# Side-chain changes in a minibinder against a PepSY-like protein

The target was a putative beta-lactamase-inhibitor-like PepSY-like domain-containing protein from Flavobacteriales.

Target sequence: MKKRILGAMFALFATGLFFAQDDMPISKRDMPSAVQRNVTRYFGKKAISSVTKDREDGKIVYDVYFEDGTKAEFSSNGNIIEVKSYSGVPSSVVPSKVQAYVRKYYPKNKIVHWEKEWNKQKVELDNDLDLEFTLKGDFLRIDD

Starting binder sequence: QQPLLTPEEQEQLHELHEEFMKNKEEAYKAEARKIGITNLEQLTEEQQSDLYYQFLLEEMRRRQ

Structure prediction before any mutation:
Amino acid sequence: MKKRILGAMFALFATGLFFAQDDMPISKRDMPSAVQRNVTRYFGKKAISSVTKDREDGKIVYDVYFEDGTKAEFSSNGNIIEVKSYSGVPSSVVPSKVQAYVRKYYPKNKIVHWEKEWNKQKVELDNDLDLEFTLKGDFLRIDD
Amino acid sequence: QQPLLTPEEQEQLHELHEEFMKNKEEAYKAEARKIGITNLEQLTEEQQSDLYYQFLLEEMRRRQ
Repeated sequence: MKKRILGAMFALFATGLFFAQDDMPISKRDMPSAVQRNVTRYFGKKAISSVTKDREDGKIVYDVYFEDGTKAEFSSNGNIIEVKSYSGVPSSVVPSKVQAYVRKYYPKNKIVHWEKEWNKQKVELDNDLDLEFTLKGDFLRIDD
Repeated sequence: QQPLLTPEEQEQLHELHEEFMKNKEEAYKAEARKIGITNLEQLTEEQQSDLYYQFLLEEMRRRQ
């Protein structure tokens, strides 16, 4: 049984929470150029609703919110590290080996969440199944 | 820490997951009972996920 933390998006509009979490709204042009290029690379001209600059454990990340509810998170050097999308995570984001694995075993499901950590990557399917893979794309476990 | 599954084990694991998909809570209740846990609501999500995965692994081994 998984809990979704939905309130983080709405908490950005609360008067006190924005400052307590070091989230800062910025314009899209203030993102590093590498982030801007990769937003276009992965999402094309998808309409951006807002961008926030966040400090997490001493590292700067950029959260890009799209008008369709898609969210993408980037490191300051431009690397994409997380995507959430009910319409499906773009295939260009998910390494091809992971994409092929999901297609083989879960051909009727789409990936709606992808996240890269320091030692692994994770996907969530539209049936709430979570799978973990090595950074090279080898299957590790079901995390459901 | 956990050894990688062979392709055959992965195939069987996904088949077992599909088998227990809508009865997942019942499946890991049995595993929790073996180790003395009777109230699943006291487990974290990580603990519940680990119990379910261990259940799948044990069921796969039992069917060999």

Binding was never measured, and all structures and outcomes described here are computational predictions.

## Trial 1: Glu11→Arg + Asp50→Ser

With Glu11→Arg + Asp50→Ser, the binder was predicted to bind far worse than the starting design, which remained the current lead. Glu11, in the binder's first helix, had rested against target Tyr105, and Asp50, in the third helix, had formed a salt bridge with target Arg141. The variant could not be placed reliably on the target. Serine cannot supply the charge for that bridge, a plausible cost, but the two changes were not separated.

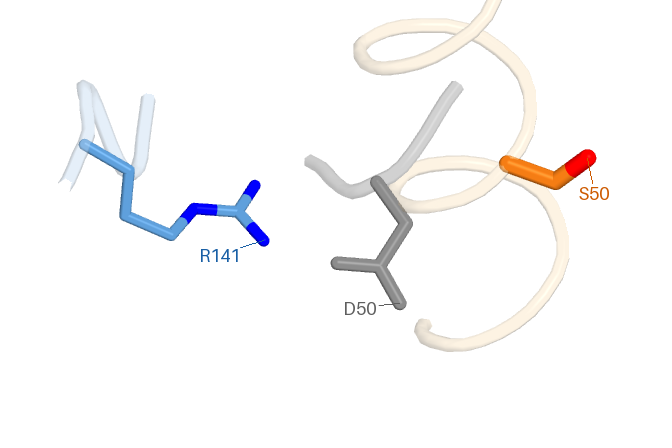
Asp50→Ser beside target Arg141, with the variant overlaid on the earlier pose and the old side chain in gray, the new one in orange and the target residue in blue. Here and below, any dashes link polar atoms that lie close in one sampled model; some don't hold up in repeat predictions, and the text doesn't count them.

## Trial 2: Glu46→Gln + Tyr52→Phe

Computed binding went up sharply with Glu46→Gln + Tyr52→Phe, and this variant became the current lead. Both positions lie in the third helix. Glu46 had made no lasting contact, whereas Gln46 hydrogen-bonded to target Asp143. Tyr52 had only grazed target Asp144, whereas Phe52 packed against it, and binder His17 gained a hydrogen bond to the same residue. Replacing a carboxylate with a neutral amide probably suited the target's acidic C-terminus, although either change could have carried the gain.

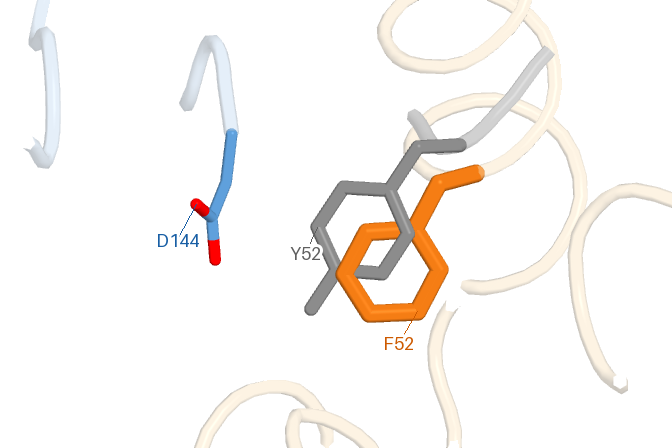
Tyr52→Phe next to target Asp144.

## Trial 3: Ile35→Gln

The Ile35→Gln variant was expected to be a stronger binder and took over as the current lead, retaining Gln46 and Phe52. Neither side chain at this second-helix position made steady contact with the target. Elsewhere, binder Lys24 and Tyr53 gained hydrogen bonds to the backbones of target Asp144 and Leu140, respectively, while binder Gln10 lost its hydrogen bond to target Tyr101. The effect appeared indirect, and the contacts did not show how it arose.

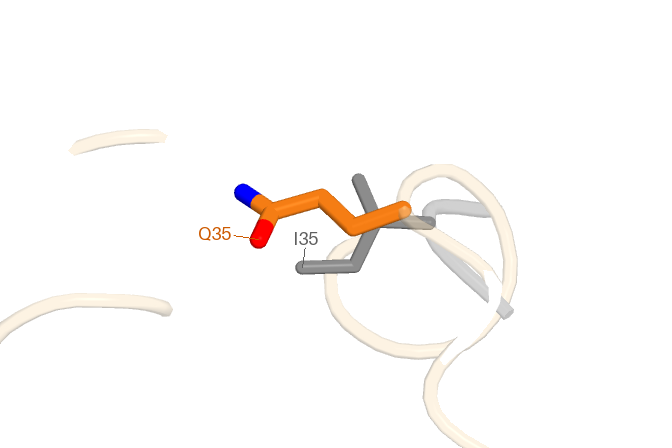
Ile35→Gln, with no target residue near enough to be drawn.

## Trial 4: Leu5→Gly + Lys24→Gly

Leu5→Gly + Lys24→Gly sent computed binding far below that of the current lead and was not kept. Leu5, in the binder's N-terminal loop, had only brushed target Phe139. Lys24, in the second helix, had held target Asp144 through a salt bridge, packing and a hydrogen bond to its backbone. No dependable bound structure emerged. Losing the lysine seemed the likelier cause, though glycine at either site could also have loosened the binder's fold.

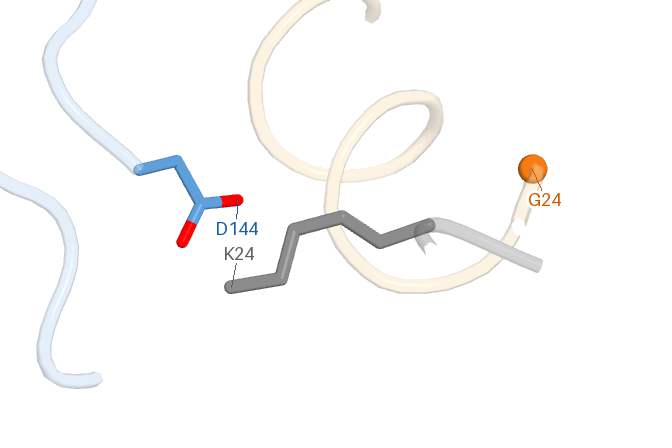
Lys24→Gly near target Asp144, with the variant superimposed on the earlier pose.

## Trial 5: Leu4→His + Ser49→Lys

The binder carrying Leu4→His + Ser49→Lys was predicted to bind worse, so the current lead stood. Loop residue Leu4 had lain against target Asp138, while His4 found no steady partner. Ser49, in the third helix, had hydrogen-bonded to target Asp143 and the backbone of Asp144. Lys49 instead packed against both and formed a salt bridge with target Asp130.

Binder Gln10 regained its hydrogen bond to target Tyr101, but Lys24 and Tyr53 lost theirs to the target backbone. The new interactions apparently did not repay the combined losses.

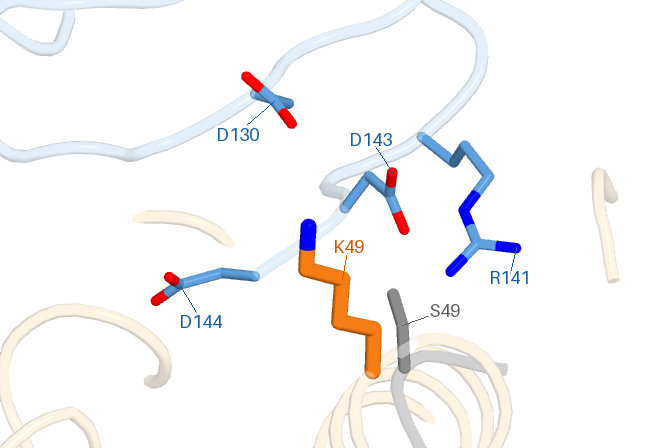
Ser49→Lys among target Asp130, Arg141, Asp143 and Asp144.

## Trial 6: His14→Asn + Lys24→Pro

A much weaker binder was expected from His14→Asn + Lys24→Pro, and neither change was carried forward. From the first helix, His14 had hydrogen-bonded to target Tyr101 and Tyr106 and packed against both, as well as Tyr105, Phe139 and Ile142. The variant's position on the target was uncertain. Asparagine is probably too small to replace the ring in this aromatic cluster, while proline removes the charge that paired with target Asp144 and tends to break helices. Either might have been enough.

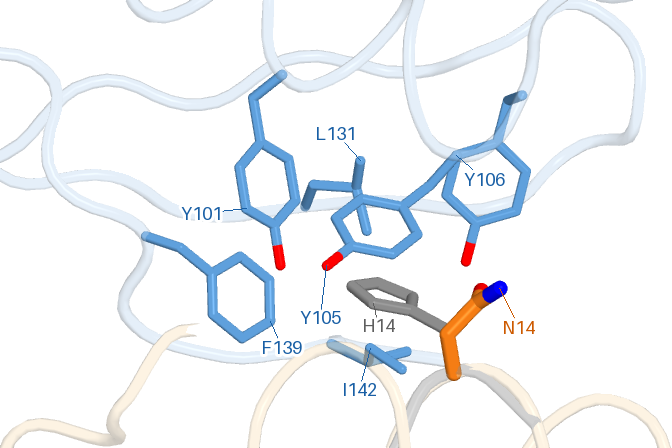
His14→Asn, overlaid on the earlier pose, with target Tyr101, Tyr105, Tyr106, Leu131, Phe139 and Ile142.

## Trial 7: Gln10→Glu

Gln10→Glu alone brought computed binding down steeply, leaving the current lead unchanged. Both side chains at this first-helix position packed against target Tyr101 and Phe139, and the glutamate even added a hydrogen bond to Tyr101. However, binder Leu4 lost contact with target Asp138, and binder Lys24 and Tyr53 lost their hydrogen bonds to the target backbone. Because the two side chains are nearly identical in shape, the likely cost was placing a negative charge against an aromatic surface, where it would be partly deprived of water.

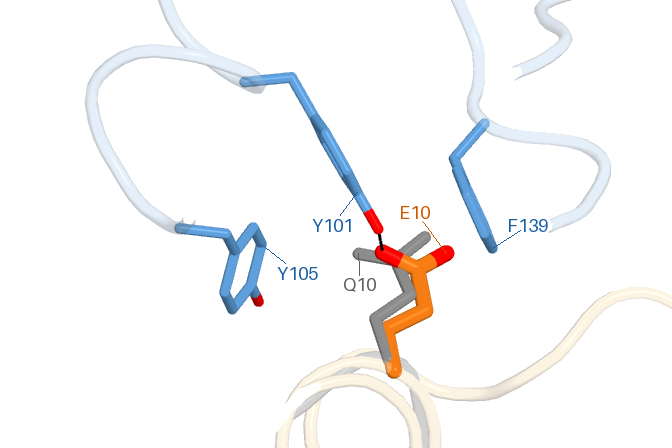
Gln10→Glu with target Tyr101, Tyr105 and Phe139.

## Trial 8: Glu11→Gln + Asp50→Glu

The Glu11→Gln + Asp50→Glu variant was predicted to bind much worse and was set aside. In the current lead, Glu11 hydrogen-bonded to target Tyr105, whereas Gln11 only leaned on it. Glu50 preserved the salt bridge to target Arg141, but its third-helix neighbors lost contacts: the Gln46 hydrogen bond to target Asp143, the Phe52 packing against target Asp144 and the Tyr53 hydrogen bond to target Leu140. The longer acid may have displaced this helix, although its effect was not isolated.

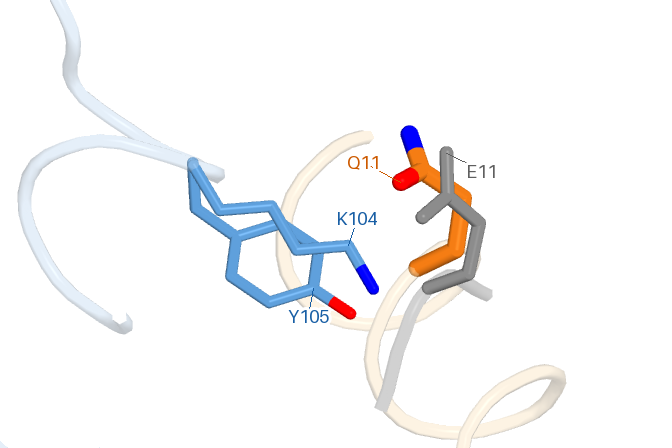
Glu11→Gln beside target Lys104 and Tyr105.

## Trial 9: Glu11→Tyr + Tyr53→Gln

After Glu11→Tyr + Tyr53→Gln, computed binding went down by a wide margin, and the current lead was retained. Tyr11 packed against target Tyr105 without the glutamate's hydrogen bond. In the third helix, Tyr53 had covered target Arg141 and Ile142 and hydrogen-bonded to the backbone of Leu140. Gln53 kept only the Arg141 contact, and binder Phe52 came away from target Asp144. Each change gave up a hydrogen bond, so both may have contributed.

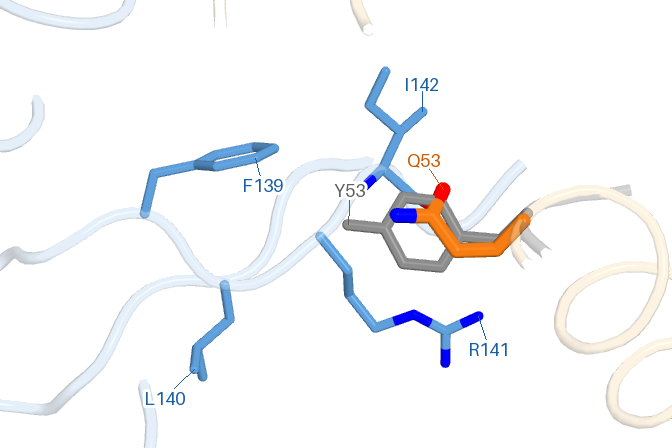
Tyr53→Gln alongside target Phe139, Leu140, Arg141 and Ile142.

## Trial 10: Gln10→Glu + Glu11→Gln

Gln10→Glu + Glu11→Gln was expected to give a far weaker binder than the current lead and was not adopted. Glu10 kept its packing and hydrogen-bonded to target Tyr101, while Gln11 touched target Tyr105 without bonding to it. Binder Lys24 and Tyr53 again lost their hydrogen bonds to the target backbone. The swap preserved net charge, so together with trial 7 it suggested that the location of the acid mattered more than the binder's total charge.

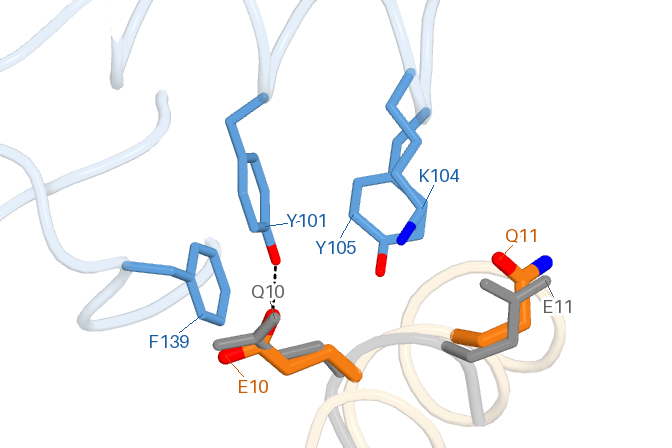
Gln10→Glu + Glu11→Gln with target Tyr101, Lys104, Tyr105 and Phe139.

## Trial 11: Lys24→Gly

With Lys24→Gly as its only change, the binder was predicted to bind far worse, and the lysine stayed. Gly24 retained none of the interactions with target Asp144, and binder His17 stopped packing against that residue. Binder Tyr53 also lost its hydrogen bond to target Leu140, while Ser49 gained one to target Arg141. This change was therefore sufficient for a large loss without the Leu5→Gly of trial 4. A long, positive side chain probably suits Asp144, which ends the target chain and can present both side-chain and terminal carboxylates.

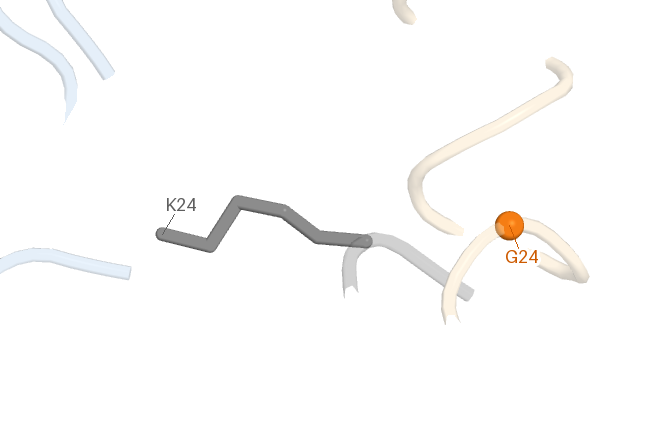
Lys24→Gly, with the old binder overlaid on the new pose and no target residue near enough to be drawn.

## Trial 12: Leu4→Val + Tyr53→Asp

Computed binding fell heavily with Leu4→Val + Tyr53→Asp, and both changes were dropped. The prediction gave no trustworthy arrangement of the complex. Valine shortens the side chain that had reached target Asp138. Aspartate at binder position 53 might in principle pair with target Arg141, but it lacks the ring that had covered Ile142 and the length to reach the Leu140 backbone. As in trial 9, the result was consistent with a need for tyrosine without proving it.

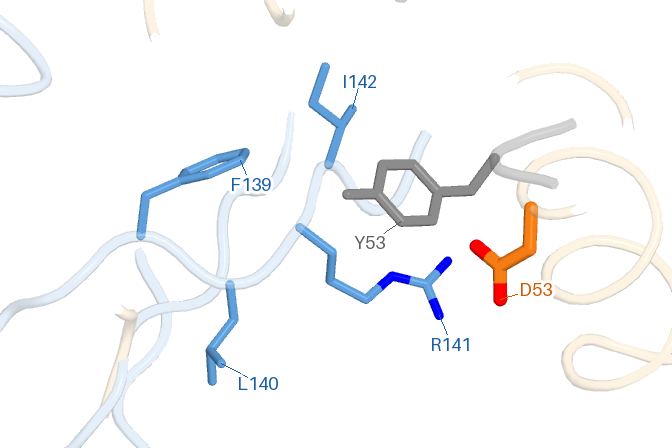
Tyr53→Asp, superimposed on the earlier pose, with target Phe139, Leu140, Arg141 and Ile142.

## Trial 13: Asp50→Ala + Tyr53→Lys

The Asp50→Ala + Tyr53→Lys variant was expected to be a much weaker binder and did not replace the current lead. Both original residues had engaged target Arg141, the aspartate by charge and the tyrosine by packing. The variant had no reliable placement from which to read new contacts. Removing an acid and adding a base presumably turned a surface that complemented the arginine into one that repelled it.

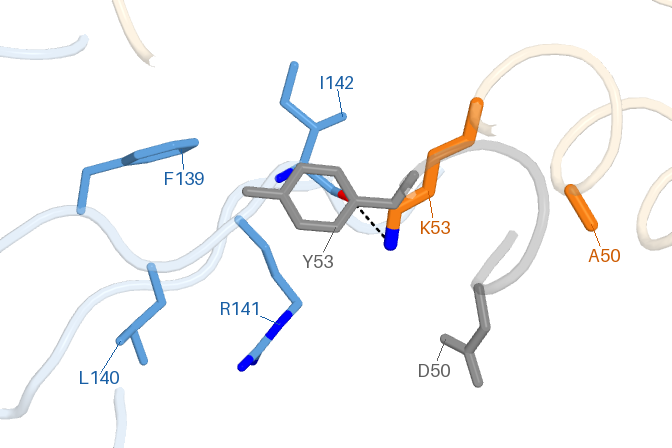
Asp50→Ala + Tyr53→Lys with target Phe139, Leu140, Arg141 and Ile142.

## Trial 14: Ser49→Glu

Ser49→Glu drove computed binding sharply down, so the serine was kept. Its hydrogen bonds to target Asp143 and the Asp144 backbone disappeared, and Glu49 lay against Asp144 with its charge close to that of Asp143. Binder Gln46 also lost its hydrogen bond to Asp143, although Gln10 regained one to target Tyr101. Charge repulsion was a likely contributor. Since lysine had also forfeited the serine's hydrogen bonds, the site appeared to favor a small, neutral polar residue.

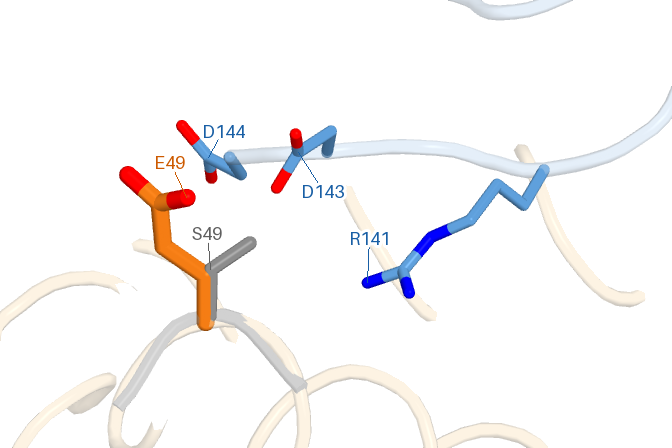
Ser49→Glu near target Arg141, Asp143 and Asp144.

## Trial 15: Asp50→Arg

The Asp50→Arg variant was predicted to bind far worse than the current lead and was discarded. Asp50 had bridged to target Arg141 while lying near the like charge of target Asp143. Arginine could in principle have paired with Asp143, but no convincing bound position was found. The attraction to Arg141 probably outweighed the nearby repulsion, and reversing the charge would have set two arginines against each other.

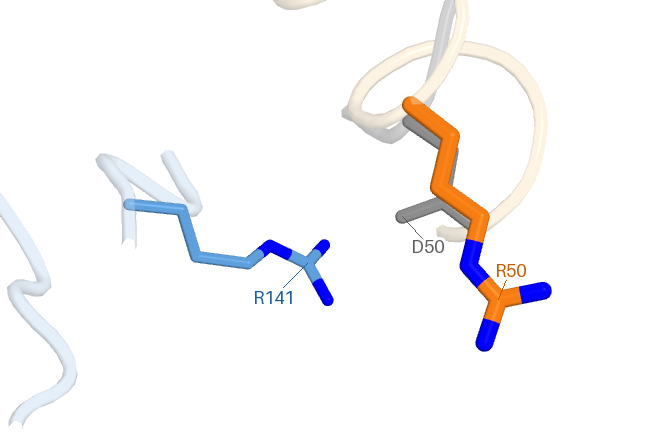
Asp50→Arg beside target Arg141.

## Trial 16: Gln46→Tyr

With Gln46→Tyr, computed binding went down greatly, and the current lead held. Gln46 had hydrogen-bonded to target Asp143, whereas Tyr46 made no persistent contact. Binder Asp50 no longer sat close to Asp143, but any relief was evidently insufficient. This single change supported the inference that the amide at position 46 mattered in its own right, as neither glutamate nor tyrosine had engaged the target.

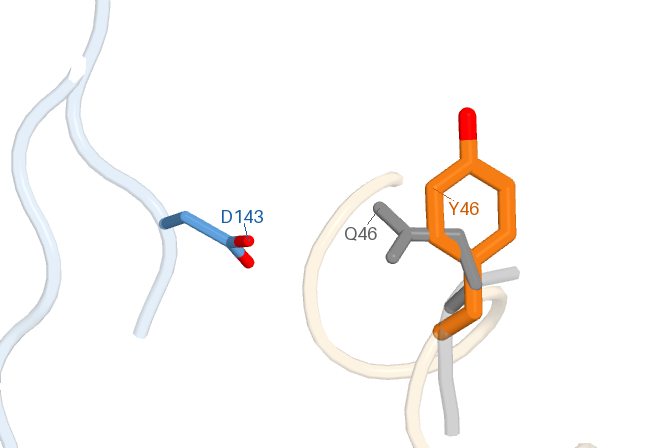
Gln46→Tyr with target Asp143.

## Final design and what the predictions favored

The best design overall came from trial 3. It carried Ile35→Gln + Glu46→Gln + Tyr52→Phe, had a confidently modelled interface and was predicted to bind far better than the starting design.

Final binder sequence: QQPLLTPEEQEQLHELHEEFMKNKEEAYKAEARKQGITNLEQLTEQQQSDLFYQFLLEEMRRRQ

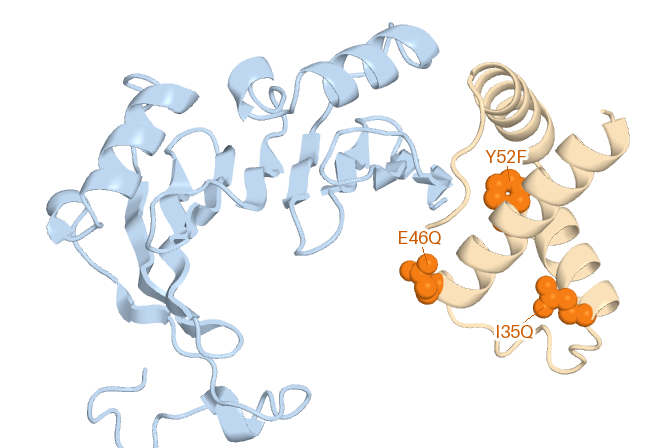
The final complex, with the target in pale blue, the binder in pale orange and side chains that differ from the start as orange spheres.

Against the target's aromatic and hydrophobic patch, the predictions favored a first helix with neutral Gln10 beside target Tyr101 and Phe139, Glu11 bonded to target Tyr105, and the His14 ring among the target's tyrosines. Binder Leu13 and His17, never varied, packed against target Ile142, and Leu4 reached target Asp138.

At the target's charged C-terminal segment, they favored a positive Lys24 for target Asp144, neutral hydrogen-bond donors Gln46 and Ser49 for target Asp143, and the short acid Asp50 for target Arg141. The binder's Phe52 and Tyr53 added aromatic packing, and Gln35 helped without steady target contact. Support for binder positions 4, 11, 14, 52 and 53 came only from paired changes.

The predictions most clearly disfavored glutamate at binder position 10 or 49, glycine at 24, tyrosine at 46 and arginine at 50. An extra hydrogen bond or salt bridge was no guarantee of better computed binding when contacts along the target's C-terminal segment were lost in exchange.